# Changing a minibinder against a bacterial YdhG-like protein

The target, a bacterial YdhG-like domain-containing protein or one domain of it: MYELKTKINDQPVEAFLNKVEDPQKQQDSFAILDMMAEITGQPPRMWGDSLVGFGKYQYKYASGHQGEWFLVGFSPRKQNLTLYFMSGFDEYDGLVAKLGKYKTGKSCLYIKKLEDVNQGVLRELIELSIKLMRASSA

The starting design, a 91-residue minibinder: MSKEEEIDEILDFLYKLQDKYGGDPEALDVLEFLIDAVEDEEGLNEDYEYKVDDPDSPHAFFRLIRDENGRISELYAKYKDGEEIVLPYNQ

This is the structural model for those sequences.
Amino acid sequence: MYELKTKINDQPVEAFLNKVEDPQKQQDSFAILDMMAEITGQPPRMWGDSLVGFGKYQYKYASGHQGEWFLVGFSPRKQNLTLYFMSGFDEYDGLVAKLGKYKTGKSCLYIKKLEDVNQGVLRELIELSIKLMRASSA
Amino acid sequence: MSKEEEIDEILDFLYKLQDKYGGDPEALDVLEFLIDAVEDEEGLNEDYEYKVDDPDSPHAFFRLIRDENGRISELYAKYKDGEEIVLPYNQ
Repeated sequence: MYELKTKINDQPVEAFLNKVEDPQKQQDSFAILDMMAEITGQPPRMWGDSLVGFGKYQYKYASGHQGEWFLVGFSPRKQNLTLYFMSGFDEYDGLVAKLGKYKTGKSCLYIKKLEDVNQGVLRELIELSIKLMRASSA
Repeated sequence: MSKEEEIDEILDFLYKLQDKYGGDPEALDVLEFLIDAVEDEEGLNEDYEYKVDDPDSPHAFFRLIRDENGRISELYAKYKDGEEIVLPYNQ
């Protein structure tokens, strides 16, 4: 049976974030944690060894592979803070363009410091992603 | 090519895959593991293969495949149960 390594688990999120060596990145990680918890209304959980995720949804591929994943999350990486928006950015009509200093792909946001981005816009992105993901699971 | 340049090339490719497949839990699962390993400079051999030694991991190994022009073009992931995931990157 196919199985992901990155599973929701009970490893302490605070302990994980306290290991982040760069003080600014650690502070930014706790700020993002608080922001995502507030907006989702969900507690932070570890997924695998390095992802902090909020909420859950069930996925099923055409292959029959299935499992669960988080709605929104982040990971403090050595080179950046990576934020995961599982809805993607396709429906975010220029909102991402107002975010500030960032790099983005289809559904990941890479920032150096939280102060490099407009946090009001970031909150809107999280809210919209959650709304889209919850609508698709209803 | 120096080790640092090789790692940078590999990370650049993995982040490109993350950009392409970022809404896909199966792809993110593979990418999360390998990005962590490469950032820690672990596991890669001269054949661009990362053999997973963790008995609790469902992964057996990963392999980076180069195209005819020598560019890394694909990530292959093999699972211990015989399943595979192939993540090509197209321009």

The site spans target strands bearing W69, R77, Y84 and Y110, nearby loops, and the N-terminal stretch from Y2 to T6. The binder meets it mainly through its first two helices and the loop between them. All structures and binding effects here are computed, not measured in a laboratory. Each mutant is made from the running best and compared with it.

## D24N/D29Q

Binder D24, in the connecting loop, hydrogen-bonds to target Y61, and D29, in helix 2, to target K5 and T6. What if both acids become amides?

The pair is predicted to be neutral, so the starting design stays. The binder shifts and N24 loses steady contact. Q29 gives up the K5 bond but reaches target Y59 and W69, which may compensate.

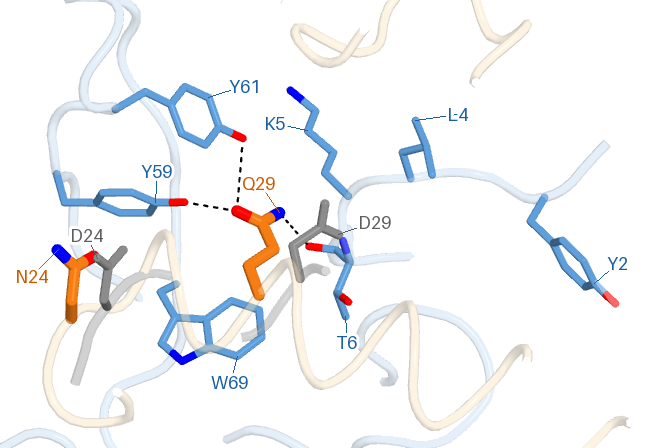
D24N/D29Q, old side chains gray and new orange, with target K5, T6, Y59 and Y61 in blue. Only one of the repeated predictions is pictured each time, with dashes for its possible hydrogen bonds; some don't hold up in repeat predictions, and the text doesn't count them.

## E32Q

In helix 2, binder E32 rests against target L51 and forms a salt bridge with R77. Does it need its charge?

This mutant is more likely to bind, by the model, and becomes the running best. Q32 still touches target L51, hydrogen-bonds to R77, and adds packing and a hydrogen bond with Y84. Engaging that tyrosine plausibly outweighs the lost salt bridge.

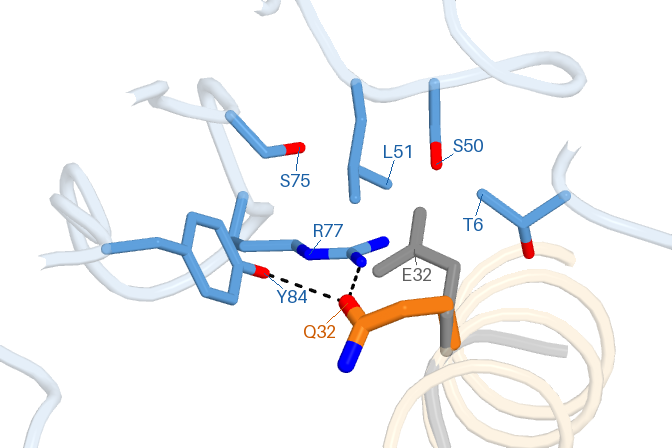
E32Q beside target L51, R77 and Y84.

## Y15F/K20Y/D29I/E84L

Binder Y15 and K20, in helix 1, touch target Y110 and graze K106, respectively. Binder D29 holds target K5 and T6, and E84, in strand 4, makes a backbone hydrogen bond with target Y2. How do more hydrophobic replacements fare?

The predicted effect is strongly negative, with no reliable placement of the binder. Isoleucine cannot make D29's side-chain hydrogen bonds, one possible cause among these changes.

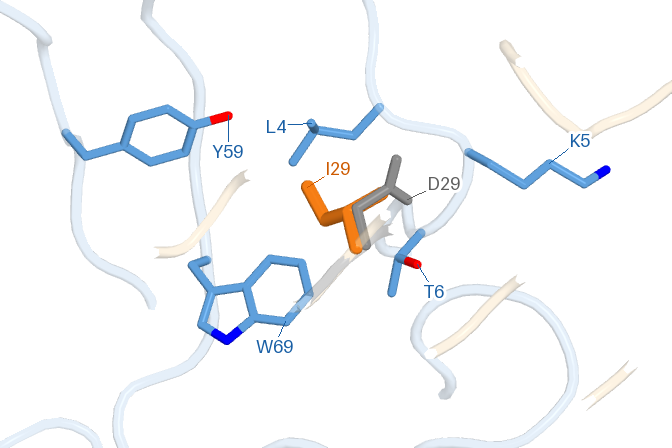
D29I overlaid on the earlier pose, near target L4, K5 and T6.

## E26T

Binder E26, in helix 2, contacts target L4, Y61 and H65. What does a shorter, uncharged side chain do?

The change is predicted to be neutral and is not kept. T26 leaves target L4 and H65 but touches Y2 and adds a hydrogen bond to Y61, apparently an even trade.

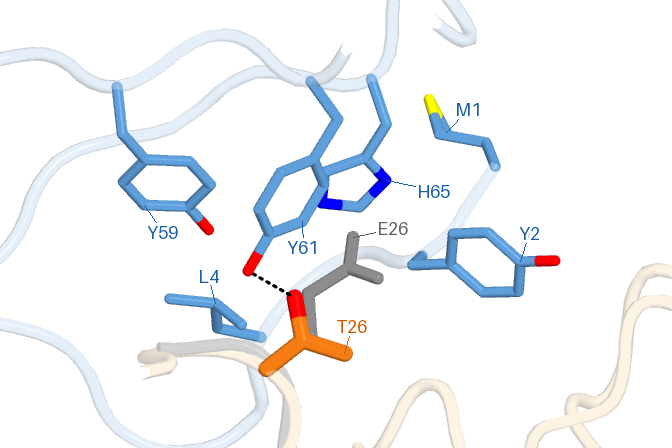
E26T among target Y2, L4, Y61 and H65.

## G22L

Binder G22, in the connecting loop, hydrogen-bonds through its backbone to target S107. What happens when it gains a side chain?

The mutant is less likely to bind, by the model, and is dropped. L22 lies against target M86 and S107, but the S107 hydrogen bond disappears, as does binder D19's backbone bond with target K106. Glycine's flexibility may let this loop fit closely.

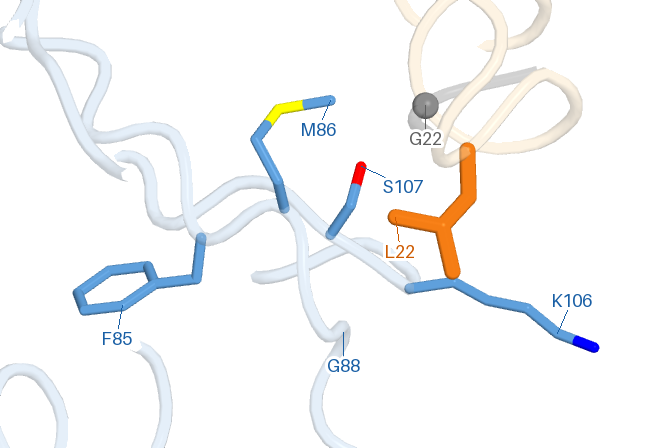
G22L near target M86, K106 and S107.

## P25M/D29Y

Binder P25 starts helix 2 against target Y59 and W69, while D29 bonds to target K5 and T6. Do larger residues suit these spots?

The pair is predicted to be strongly deleterious, and no dependable pose emerges. Losing proline's compact fit against the rings, the aspartate's bonds, or both could be responsible.

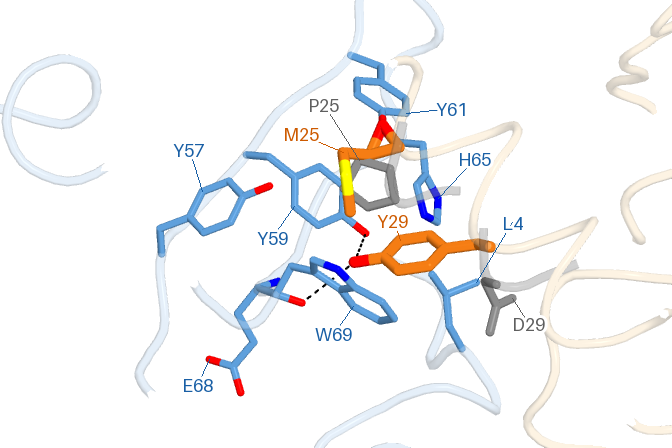
P25M/D29Y with target L4, Y59 and W69.

## Y15V/D19Q/P58R/Y79M

Binder Y15 and D19 both contact target Y110. Farther along the binder, loop residue P58 touches target E3 and K5, and strand residue Y79 touches target Y2. What follows from replacing them together?

Binding becomes much less likely, by the model. Each new residue still reaches the target, but Q19 lacks the hydrogen bond to target Y110, R58 leaves target K5, and packing on target T6, Y84 and C108 is lost elsewhere. These small losses may add up.

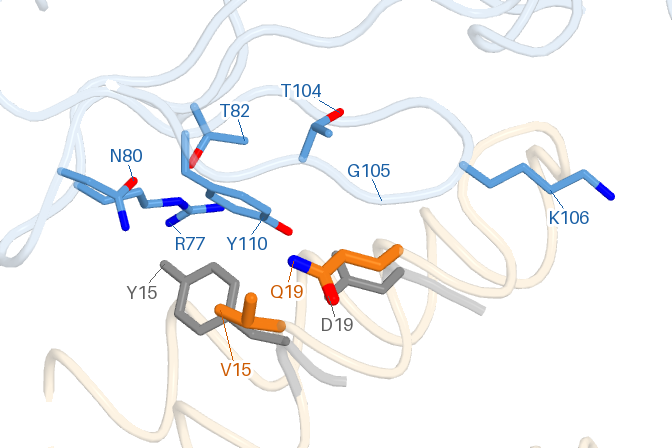
Y15V/D19Q near target G105, K106 and Y110.

## D24N/E39M

Binder D24 bonds to target Y61, while E39, in helix 2, pairs with target R77 and bonds to the K78 backbone. What if both lose their charge?

The predicted effect is strongly negative, leaving the pose uncertain. Methionine cannot replace E39's polar bonds to this basic patch, though D24N may contribute too.

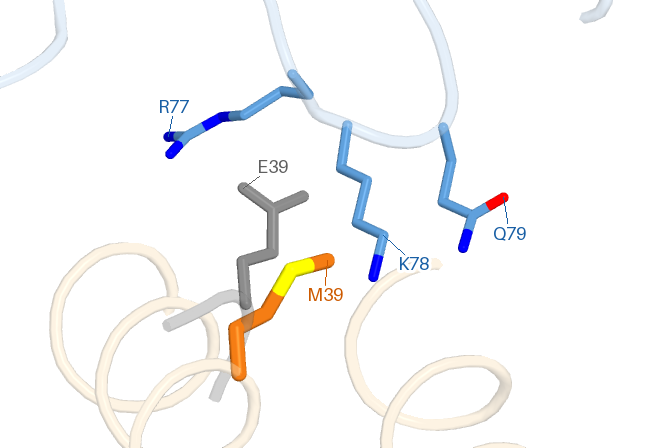
E39M beside target R77, K78 and Q79.

## Q18F/D19E/Q32V/E39L

Binder Q18 and D19 hydrogen-bond to target Y110, and binder Q32 and E39 engage target R77. How does a mostly hydrophobic set compare?

It is predicted to be strongly deleterious. The binder sits differently, with V32 on target Y2 and neither F18 nor L39 in steady contact. Removing polar anchors from both helices probably undoes the original alignment.

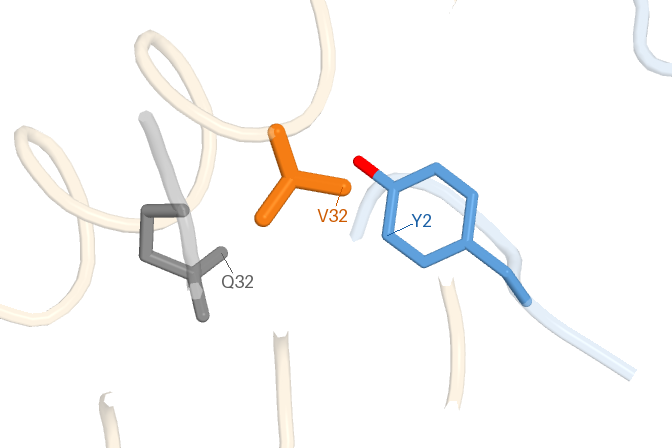
Q32V near target Y2, with the earlier binder overlaid on the mutant's pose.

## P25T/D29N/Y79W/E83R

Binder P25 sits on target Y59 and W69, D29 holds target K5 and T6, and strand residues Y79 and E83 touch target Y2. What does changing this group do?

The mutant is far less likely to bind, by the model, and cannot be placed with confidence. Even asparagine alters D29's charge and hydrogen bonding, but no single change can be blamed.

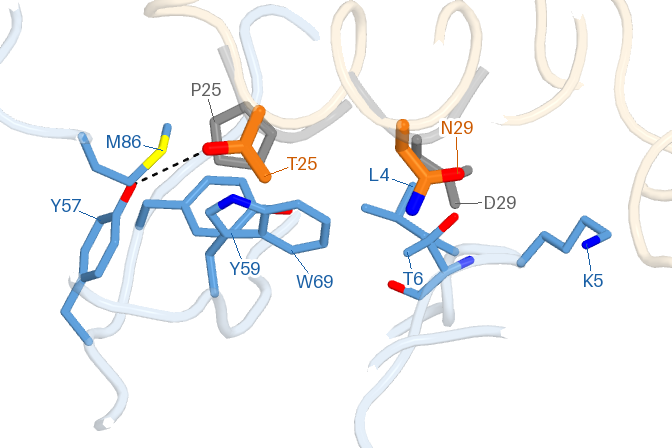
P25T/D29N with target K5, T6, Y59 and W69.

## D24G/E39N

Binder D24 bonds to target Y61, and E39 to target R77 and K78. Can smaller residues stand in?

The predicted effect is strongly negative, and the binder finds no clear pose. Asparagine is polar but short and uncharged, so this may again reflect a need for an acid near target R77. Glycine could also loosen the loop.

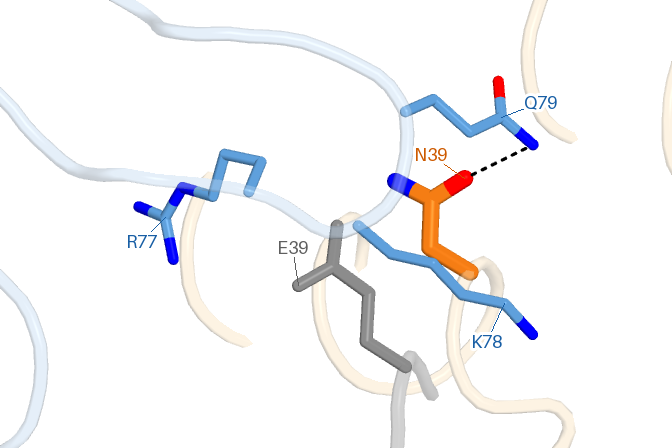
E39N beside target R77, K78 and Q79.

## E26W/F33L

In helix 2, binder E26 contacts target L4, Y61 and H65, and F33 lies against target K5. What if one gains an aromatic side chain and the other loses one?

The pair is predicted to be beneficial and joins E32Q in the running best. W26 rests on target Y61, L33 retains target K5, and binder L11 now touches target Q79. Aromatic packing on Y61 may help, although neither change is tested alone.

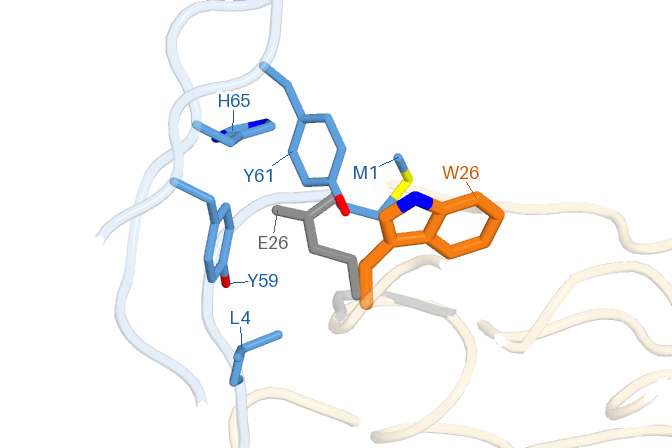
E26W near target L4, Y61 and H65.

## D24N/D29E

Binder D24 now only brushes target Y61, while D29 still bonds to target K5 and T6. How do an amide and a longer acid fare?

By the model, this mutant is much less likely to bind. E29 keeps the hydrogen bonds and N24 still brushes target Y61, so local contacts do not explain it. The extra length may nudge helix 2, since some contacts with target R77, K78 and Q79 disappear.

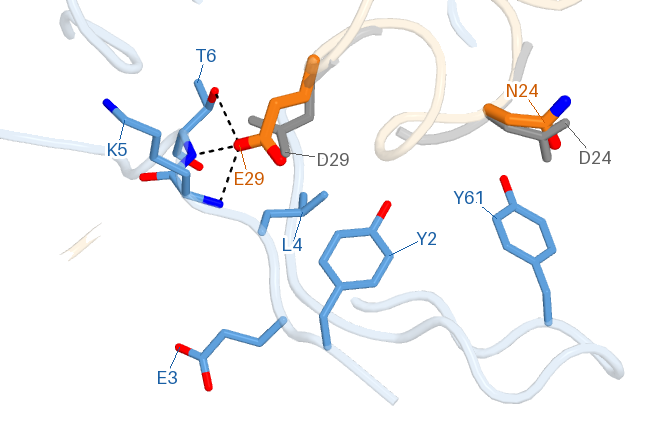
D24N/D29E with target K5, T6 and Y61.

## D19E/Q32E/I35L/E84S

Binder D19 contacts target G105, K106 and Y110. In binder helix 2, Q32 bonds to target R77 and Y84, and I35 touches R77. Binder E84 has no steady partner. What do these mostly conservative changes do?

The predicted effect is positive, making this the running best. The longer E19 reaches target K103 for a salt bridge. E32 regains its bridge to target R77 while bonding to Y84, L35 stays on R77, and S84 grazes target Y2. The charge pairs plausibly help, but their share is not isolated.

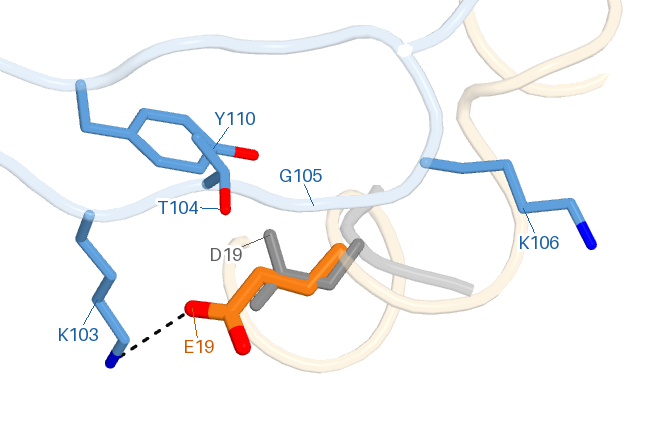
D19E near target K103, G105, K106 and Y110.

## E19R/G22P/G23N/D29Q

Binder E19 pairs with target K103, G22 bonds to target S107, G23 skims the same loop, and D29 holds target K5 and T6. What happens when charge and loop shape change together?

The set is predicted to be strongly deleterious, with no trustworthy pose. Arginine may repel target K103, and replacing the glycines may strain the loop. D29Q appears earlier in a neutral pair, making it a less obvious cause.

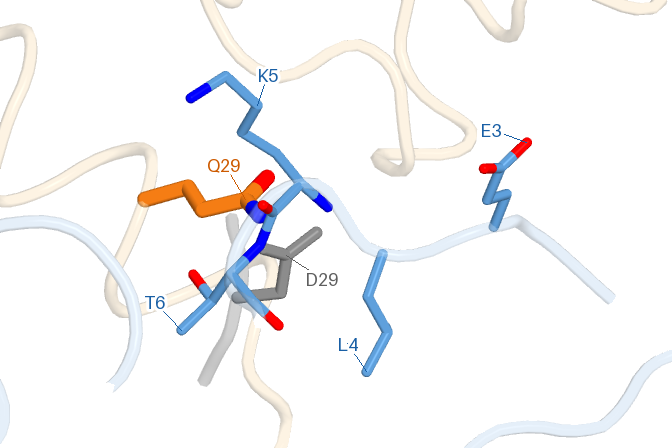
D29Q overlaid on the earlier pose, near target L4, K5 and T6.

## D12N/Y15R/E19L/D29P

In helix 1, binder D12 grazes target Q79, Y15 touches target Y110, and E19 pairs with target K103. Binder D29 bonds to target K5 and T6. How does altering both helices turn out?

Binding is far less likely, by the model, and the pose is unresolved. Leucine cannot form the salt bridge, and proline may distort helix 2 besides removing D29's bonds.

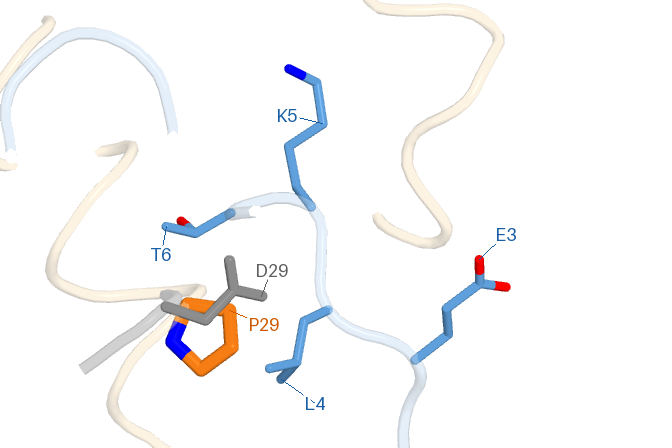
D29P overlaid on the earlier pose, beside target L4, K5 and T6.

## W26F/D29L/D54G/I85W

Binder W26 rests on target Y61, D29 and loop residue D54 both hold target K5, and I85, in strand 4, touches target Y2. What does an entirely nonpolar set do?

Its predicted effect is strongly negative. The binder shifts: F26 keeps target Y61, L29 meets target T6 and W69 without hydrogen bonds, and G54 and W85 lack steady contacts. A looser hold on the target's N-terminal stretch is a likely reason.

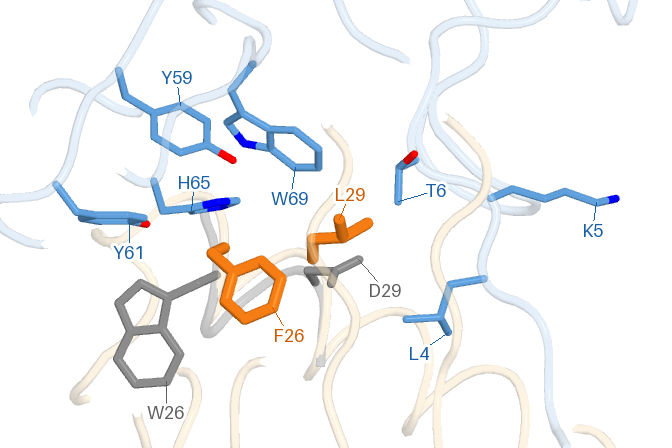
W26F/D29L with target K5, T6, Y61 and W69.

## The design carrying D19E/E26W/F33L/I35L/E84S

The overall best is far more likely to bind than the start, by the model, and its interface is confidently predicted. Position 32 is back to glutamate.

Its sequence: MSKEEEIDEILDFLYKLQEKYGGDPWALDVLELLLDAVEDEEGLNEDYEYKVDDPDSPHAFFRLIRDENGRISELYAKYKDGESIVLPYNQ

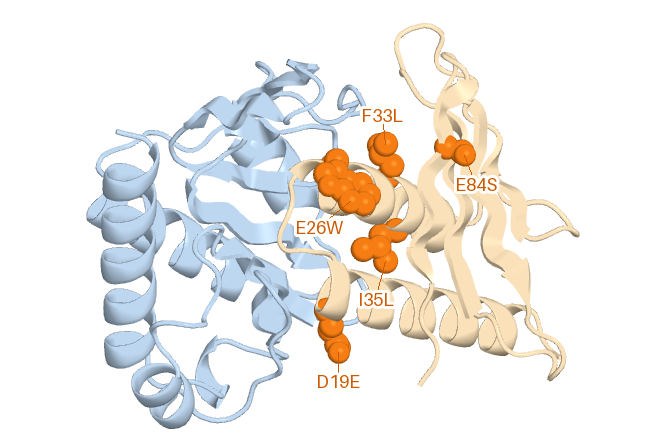
The final complex, target pale blue and binder pale orange, with side chains that differ from the start as orange spheres.

The predictions favor acids facing the target's basic residues: binder E19 at target K103, and binder E32, D36 and E39 around target R77. Glutamine also serves at 32, where contact with target Y84 accompanies both gains. Aspartate is favored at 29, bonding to the backbone of target K5 and T6. Every mutant replacing it fares much worse except D24N/D29Q, though none changes it alone.

Packing comes from binder Y15 and Q18 on target Y110, and from compact P25 and hydrophobic L28 on target W69. Binder position 26, beside target Y61, accepts threonine or tryptophan. The predictions discourage bulk at binder G22, and combinations that strip the acid from 39 or trade polar anchors for hydrophobic side chains.